# Reading an Exposed Strand: Design Notes on an NB-ARC Domain Binder

The most distinctive residue at this site is a tryptophan, the only one there, at the end of an exposed target strand. Next to that strand lie a greasy helix and loops carrying both acidic and basic residues. The target is an NB-ARC domain-containing protein from Poaceae, the grass family, and the binder is a 94-residue minibinder. No laboratory measurements lie behind these notes: structures and outcomes alike were computed.

Target sequence: MDDVAGVFSAPICTLLSSSLTKLHFWEGKEVERFTPEQEKALQSLTSLEEIGFWSCNKLQCLPAGLHRLPNLKRLYIYDCAAIQSLPKDGLPSSLQELEIDKCPAILSLPKVADLPSSLRVLDVRDSKSEELKRQCRKLIGTIPIVKA

Starting binder: QKFKNSIKAEISREDDKNILRLYLSDGTTKEPNRKVKDKKKYKKEFEEFEKKVVKLFKKLEKEGKIKIVELIINFAKDGLFGKNYLEFKIKKKN

Folding the sequences together gives this model.
Amino acid sequence: MDDVAGVFSAPICTLLSSSLTKLHFWEGKEVERFTPEQEKALQSLTSLEEIGFWSCNKLQCLPAGLHRLPNLKRLYIYDCAAIQSLPKDGLPSSLQELEIDKCPAILSLPKVADLPSSLRVLDVRDSKSEELKRQCRKLIGTIPIVKA
Amino acid sequence: QKFKNSIKAEISREDDKNILRLYLSDGTTKEPNRKVKDKKKYKKEFEEFEKKVVKLFKKLEKEGKIKIVELIINFAKDGLFGKNYLEFKIKKKN
């Protein structure tokens, strides 16, 4: 079975690479991980400002290379039941907005020092994890807009 | 090689098909129930976008790299941004 990232091919990414600013993955019911080829294709999207993952229920981890996207400003993660943590190698230094909702396996944030200094909005209002909300509330005053 | 306006992509899956929907910005960021600014200019830009993208996808199909199951080109006369898109339903090639 191919996955939703199967349309991530070098010719398509090459055509769109300088113009694609928003990319959303909806209902990736069978995708468990991005392949090395898909990670490489993602890196060619250098104009990308926004990525969203919506109801990707088998996705076990976000793309590892998110921190290398030079213009990524907004990351949305909604209803992704299998994701346990944000990427080990961090989030891009350009990131301004992080929203996490209905992700029951994400129970904590990275340490404050590992969060991008550019982060202006952290939104976990609809999370059912009181621990995640508590950690986010400790960032009030450090991050301009915290919705926990 | 470049489009004058930014592109938003939505990727989803329906049964054994991958769905790729592409929207062309009109220079603003507000979506989706917003009317496009300058409908005449946008229509021309959308038609150019359509031609370039469709040509690429049909080339990939001729080369046996994808199989296009369905192509929808939607351009709404009412000017609502969310109704102006290209949608490809694609099966993988083995």

In the starting model, the binder's first strand (Ile7 to Arg13) paired with the target strand running from Lys22 to Trp26. Binder Glu10 and Ser12 lay against target Trp26, while binder Ile11 sat among target Val4, Val7, Phe8, Leu23 and Phe25. Binder helix residues Leu56, Phe57 and Leu60 covered target Pro11, Ile12 and Leu15. Each design below was compared with the baseline, the best design so far.

## 1. Ile7Gln/Ala9Phe

Both changes fell on the binder's first strand. Ile7 touched target Ser19 and Leu20, and Ala9 touched target Leu20; the backbones of both hydrogen-bonded to the target strand. The design ranked far lower, and the starting binder remained the baseline. The model gave no dependable placement, so the new contacts could not be read. Phe is much larger than Ala, and crowding beside target Leu20 may have contributed.

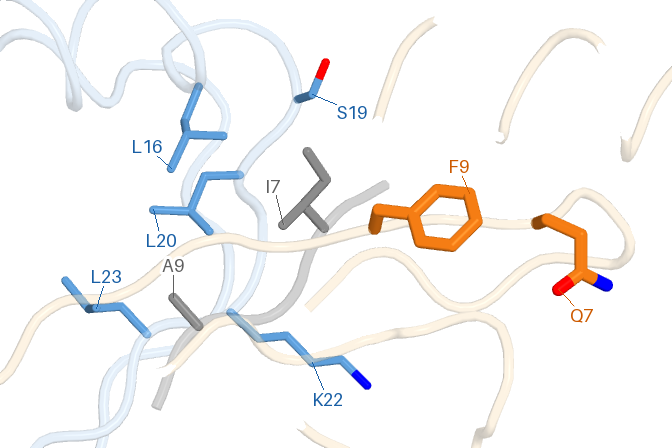
Ile7Gln and Ala9Phe near target Ser19, Leu20 and Lys22, with old side chains gray, new ones orange and target residues blue. Here and below, any dashes link polar atoms that lie close in one sampled model; a bond that most other predictions lack is treated as absent in the text.

## 2. Ala9Tyr/Leu22Phe/Leu56Trp

Ala9 was changed again, along with Leu22 on the second strand, which only grazed target Leu16, and Leu56 on the helix, which rested on target Leu15. All three new side chains were larger and aromatic. Predicted binding was greatly reduced, and the baseline stood. Again no reliable pose emerged. The added bulk may have been hard to fit, but the three effects cannot be separated.

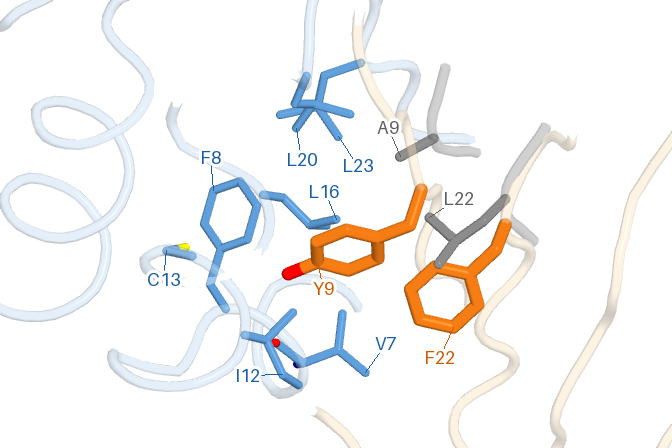
Ala9Tyr and Leu22Phe near target Leu16, Leu20 and Leu23.

## 3. Ser6Pro/Lys8Phe/Thr29Glu

Ser6, in the loop before the first strand, touched target Thr21. Lys8, on that strand, lay against target Lys22 and His24. Thr29, in a loop, made slight contact with target Lys22. This design ranked higher and became the baseline. Pro6 kept the Thr21 contact, Phe8 rested on Lys22, and Glu29 formed a salt bridge with Lys22. A backbone hydrogen bond from Ile7 to Lys22 was lost, as was Ile11's contact with target Val4. Replacing a positive charge near Lys22 and adding a negative one probably helped, though the model does not show how much each change mattered.

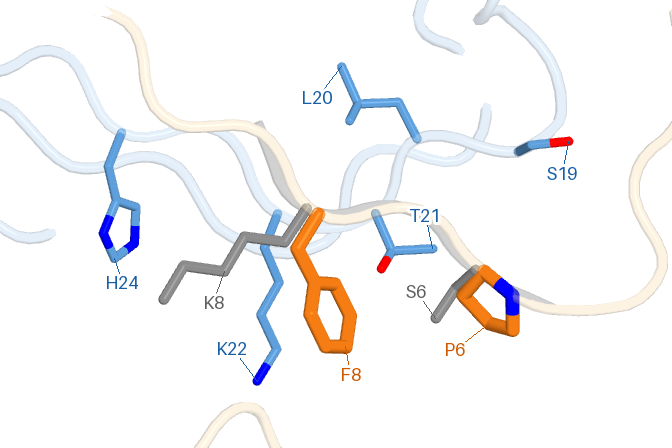
Ser6Pro and Lys8Phe near target Thr21, Lys22 and His24.

## 4. Asn18Phe/Lys93Val

In the new baseline, Asn18 on the second strand lay against target Val7, and Lys93, near the binder's end, lightly touched target Asp3 and Ala5. The modelled interface deteriorated badly, and the baseline was kept. The whole pose shifted: Phe18 only brushed Ala5, and Val93 held no steady contact. The large aromatic ring may have fitted poorly where Asn had sat, but the loss of the Lys93 charge is confounded with it.

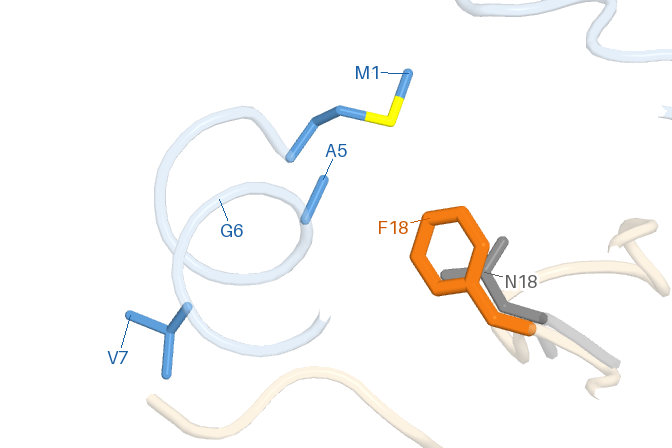
Asn18Phe near target Ala5, Gly6 and Val7.

## 5. Leu20Glu/Ile90Val

Leu20 on the second strand and Ile90 on the fourth both lay against target Val7. The paired changes were predicted to diminish binding severely, leaving the baseline in place. No trustworthy pose was available for comparison. A likely factor is that Glu20 put a charge where a greasy side chain had met greasy Val7; Ile90Val was a much milder change.

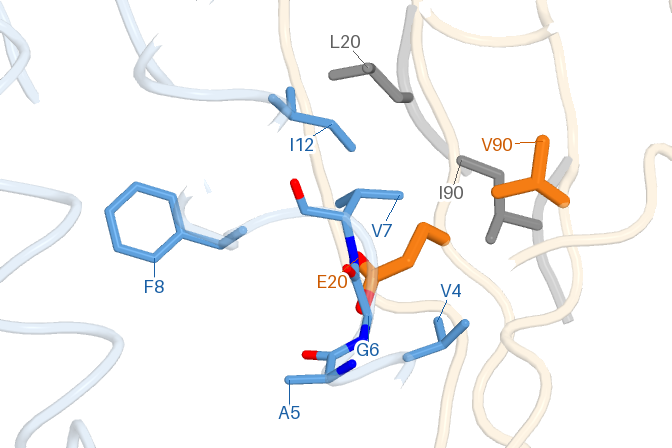
Leu20Glu and Ile90Val near target Val7, Phe8 and Ile12.

## 6. Pro6Thr/Ile11Leu

Pro6 touched target Thr21. Ile11, in the middle of the first strand, packed among target Val7, Phe8, Leu23 and Phe25, and its backbone bonded to His24 and Trp26. The design ranked far lower and was not carried forward. Yet Thr6 and Leu11 kept all these contacts, and Asn18 even gained a hydrogen bond to the backbone of target Asp3. The contacts do not explain the drop.

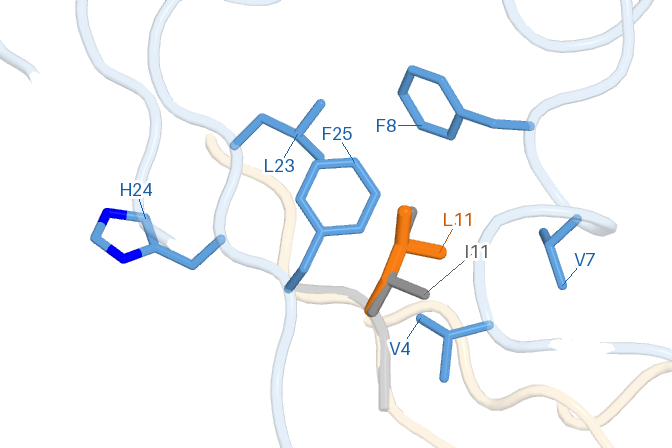
Ile11Leu near target Val7, Phe8, Leu23 and Phe25.

## 7. Ile11Gly/Ile66Ala/Lys67Arg

Ile11 had the same greasy surroundings as before. Ile66, in a loop, slightly touched target Ile12, and Lys67 had no steady target contact. Predicted binding was reduced by a large margin, and the baseline was unchanged. The pose was too uncertain to interpret. Gly has no side chain to fill Ile11's place, which probably contributed.

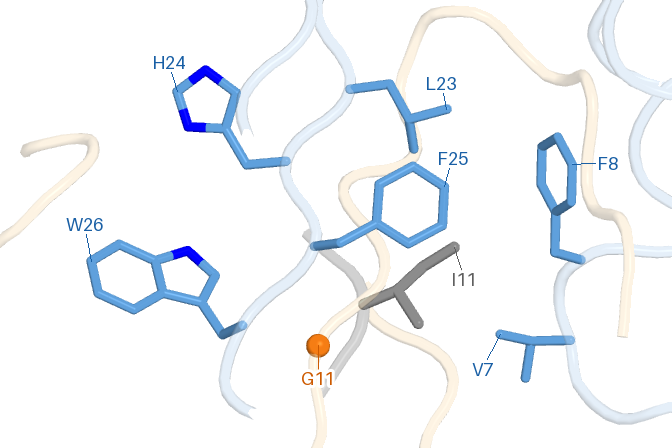
Ile11Gly near target Val7, Phe8, Leu23 and Phe25.

## 8. Arg13Gln/Lys30Asp

Arg13, at the end of the first strand, formed a salt bridge with target Glu30. Lys30, in a loop, lightly touched target Lys22 and His24. The modelled interface improved, and this design became the baseline. Gln13 hydrogen-bonded to target Asp3 and to the backbone of Lys29, while Asp30 formed a salt bridge with Lys22. Exchanging like charges for opposite ones at position 30 offers a plausible reason, but Arg13Gln came with it.

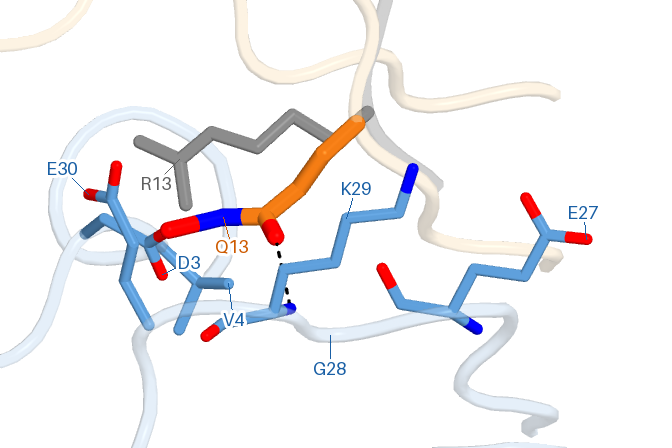
Arg13Gln near target Asp3, Lys29 and Glu30.

## 9. Asn5Tyr/Lys92Ile

Asn5, in the leading loop, barely met target Ser19. Lys92, near the binder's end, formed salt bridges with target Asp3 and Glu30. The design ranked lower, and the baseline held. Tyr5 still only grazed Ser19, while Ile92 moved onto Gly6 and lost both salt bridges. Losing a positive charge between two acidic residues is the likeliest cost.

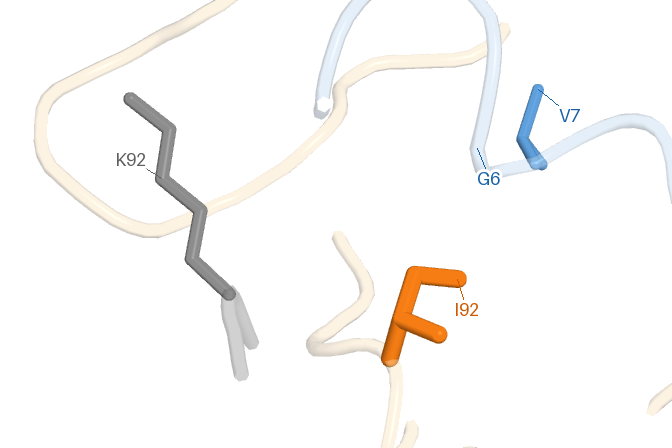
Lys92Ile near target Gly6 and Val7.

## 10. Ala9Gln/Glu10His/Ile11Leu

These were three neighbors on the first strand: Ala9 against target Leu20, Glu10 against target Trp26, and Ile11 in its greasy surroundings. The combination was predicted to diminish binding strongly, and the baseline stayed. With no confident model, the new contacts are unknown. Gln9 was again larger than Ala, a possible source of strain.

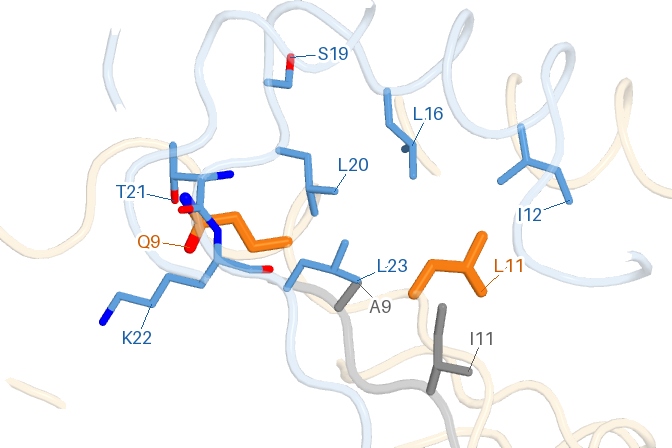
Ala9Gln and Ile11Leu near target Leu20, Lys22 and Leu23.

## 11. Ile11Val/Asn18Thr

Ile11 touched target Val7, Phe8, Leu23 and Phe25; Asn18 touched Val7 and hydrogen-bonded to the backbone of Asp3. Predicted binding was reduced, so the baseline remained. Val11 kept its backbone bonds, but its side chain held only Phe25. Thr18 kept its hydrogen bond while losing Val7. The smaller Val probably filled the space less well. Asp30 also lost its salt bridge with Lys22.

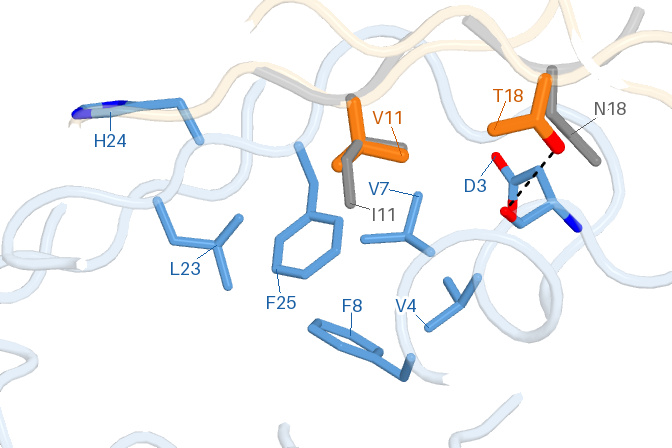
Ile11Val and Asn18Thr near target Asp3, Val7, Leu23 and Phe25.

## 12. Asn18Thr/Val53Ala

Asn18 had the roles just described, and Val53 on the helix barely met target Leu15. This design also ranked lower, and the baseline was retained. Thr18 now kept Val7 but lost the hydrogen bond to Asp3, while Ala53 still only grazed Leu15. The lost polar contact may have mattered, as may contacts lost elsewhere by Asp30, Ile66 and Ile90.

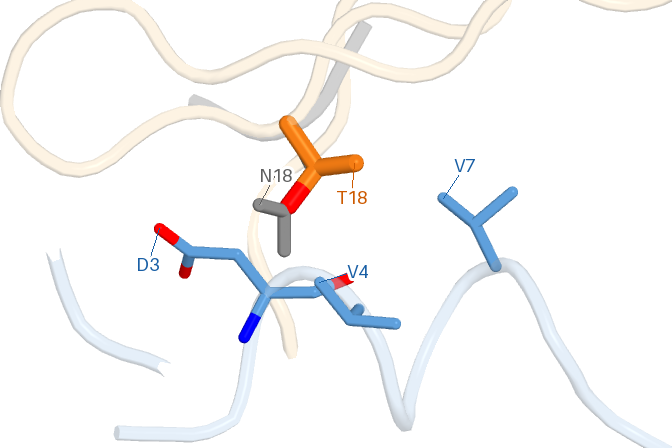
Asn18Thr near target Asp3, Val4 and Val7.

## 13. Ile11Val/Lys52Glu/Gly82Ser

Ile11 was shortened again. Lys52 on the helix slightly touched target Leu15, and Gly82, in a loop, had no steady contact. The modelled interface deteriorated, and the baseline was not replaced. Val11 met Val4 and Phe25 but lost Val7, Phe8 and Leu23, consistent with its smaller size. Neither Glu52 nor Ser82 made a steady target contact.

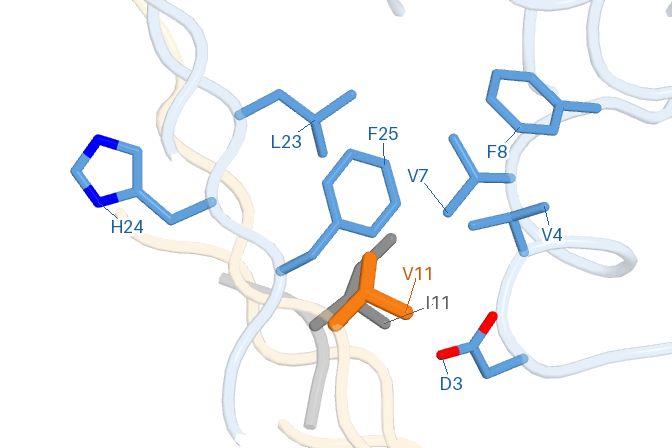
Ile11Val near target Val4, Val7, Phe8 and Phe25.

## 14. Ile11Val/Lys92Ala

This pair joined two positions seen before: greasy Ile11 and Lys92, with its salt bridges to target Asp3 and Glu30. The design ranked lower, leaving the baseline as it was. Val11 lost only Leu23, whereas Ala92 barely touched Asp2 and could form no salt bridge. The missing charge is a reasonable suspect, though not an isolated one.

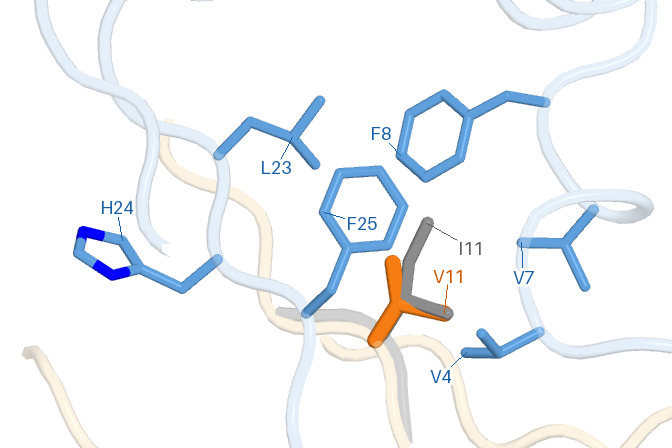
Ile11Val near target Val7, Phe8, Leu23 and Phe25.

## 15. Phe8Leu/Gln13Arg

Phe8 rested on target Lys22, and Gln13 hydrogen-bonded to Asp3 and the backbone of Lys29. Predicted binding was reduced, and the baseline stood. Leu8 kept the Lys22 contact. Arg13 regained the salt bridge with Glu30 but gave up both of Gln13's hydrogen bonds, and Asn18 lost its own to Asp3. Those polar losses may have outweighed the regained charge pair.

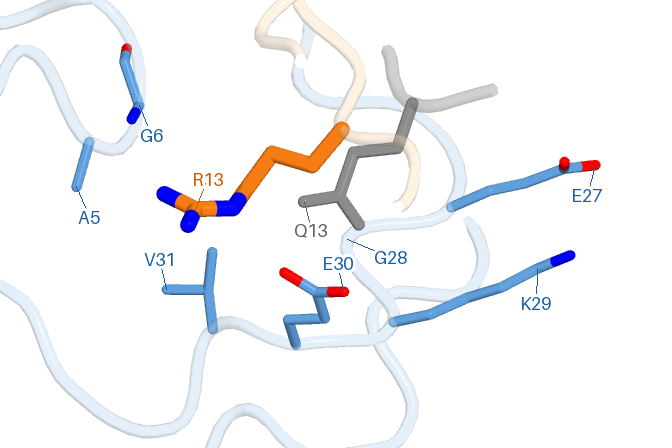
Gln13Arg near target Gly6, Lys29 and Glu30.

## The best design and what the target wants

The overall best was the Arg13Gln/Lys30Asp design, which also carried Ser6Pro, Lys8Phe and Thr29Glu. It was predicted to bind far better than the starting binder.

Final binder: QKFKNPIFAEISQEDDKNILRLYLSDGTEDEPNRKVKDKKKYKKEFEEFEKKVVKLFKKLEKEGKIKIVELIINFAKDGLFGKNYLEFKIKKKN

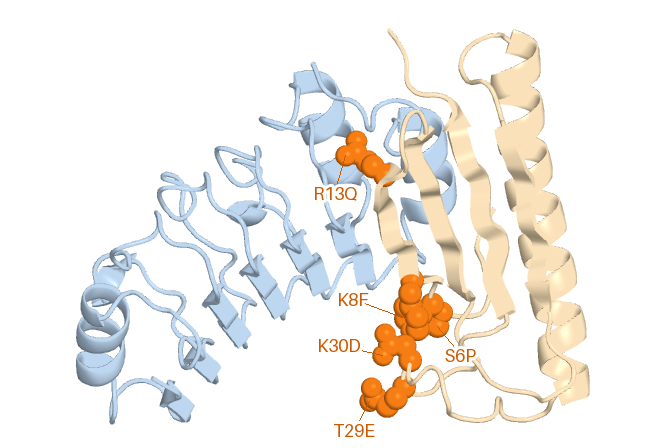
The whole final complex, with the target pale blue, the binder pale orange and side chains that differ from the start shown as orange spheres.

The predictions favored a first strand that pairs with target residues Lys22 to Trp26. There, binder position 9 wanted to stay small: Phe, Tyr and Gln all ranked far lower, though always alongside other changes. Position 11 favored Ile. Val lost greasy contacts, Gly removed them, and Leu fared badly for reasons the contacts leave open. Phe suited position 8 beside target Lys22, and Gln suited position 13 near Asp3 and Lys29, but neither was tested alone.

Charge should complement the target. The predictions favored acidic residues at binder positions 29 and 30, facing target Lys22, and Lys at position 92, facing Asp3 and Glu30. Asn18 was best left alone, since both Phe and Thr ranked lower. Greasy residues suited positions 20 and 90 against target Val7, and positions 56, 57 and 60 against the target helix, though these were scarcely tested. The main things to avoid were bulk at position 9, lost greasy packing at position 11 and lost positive charge at position 92.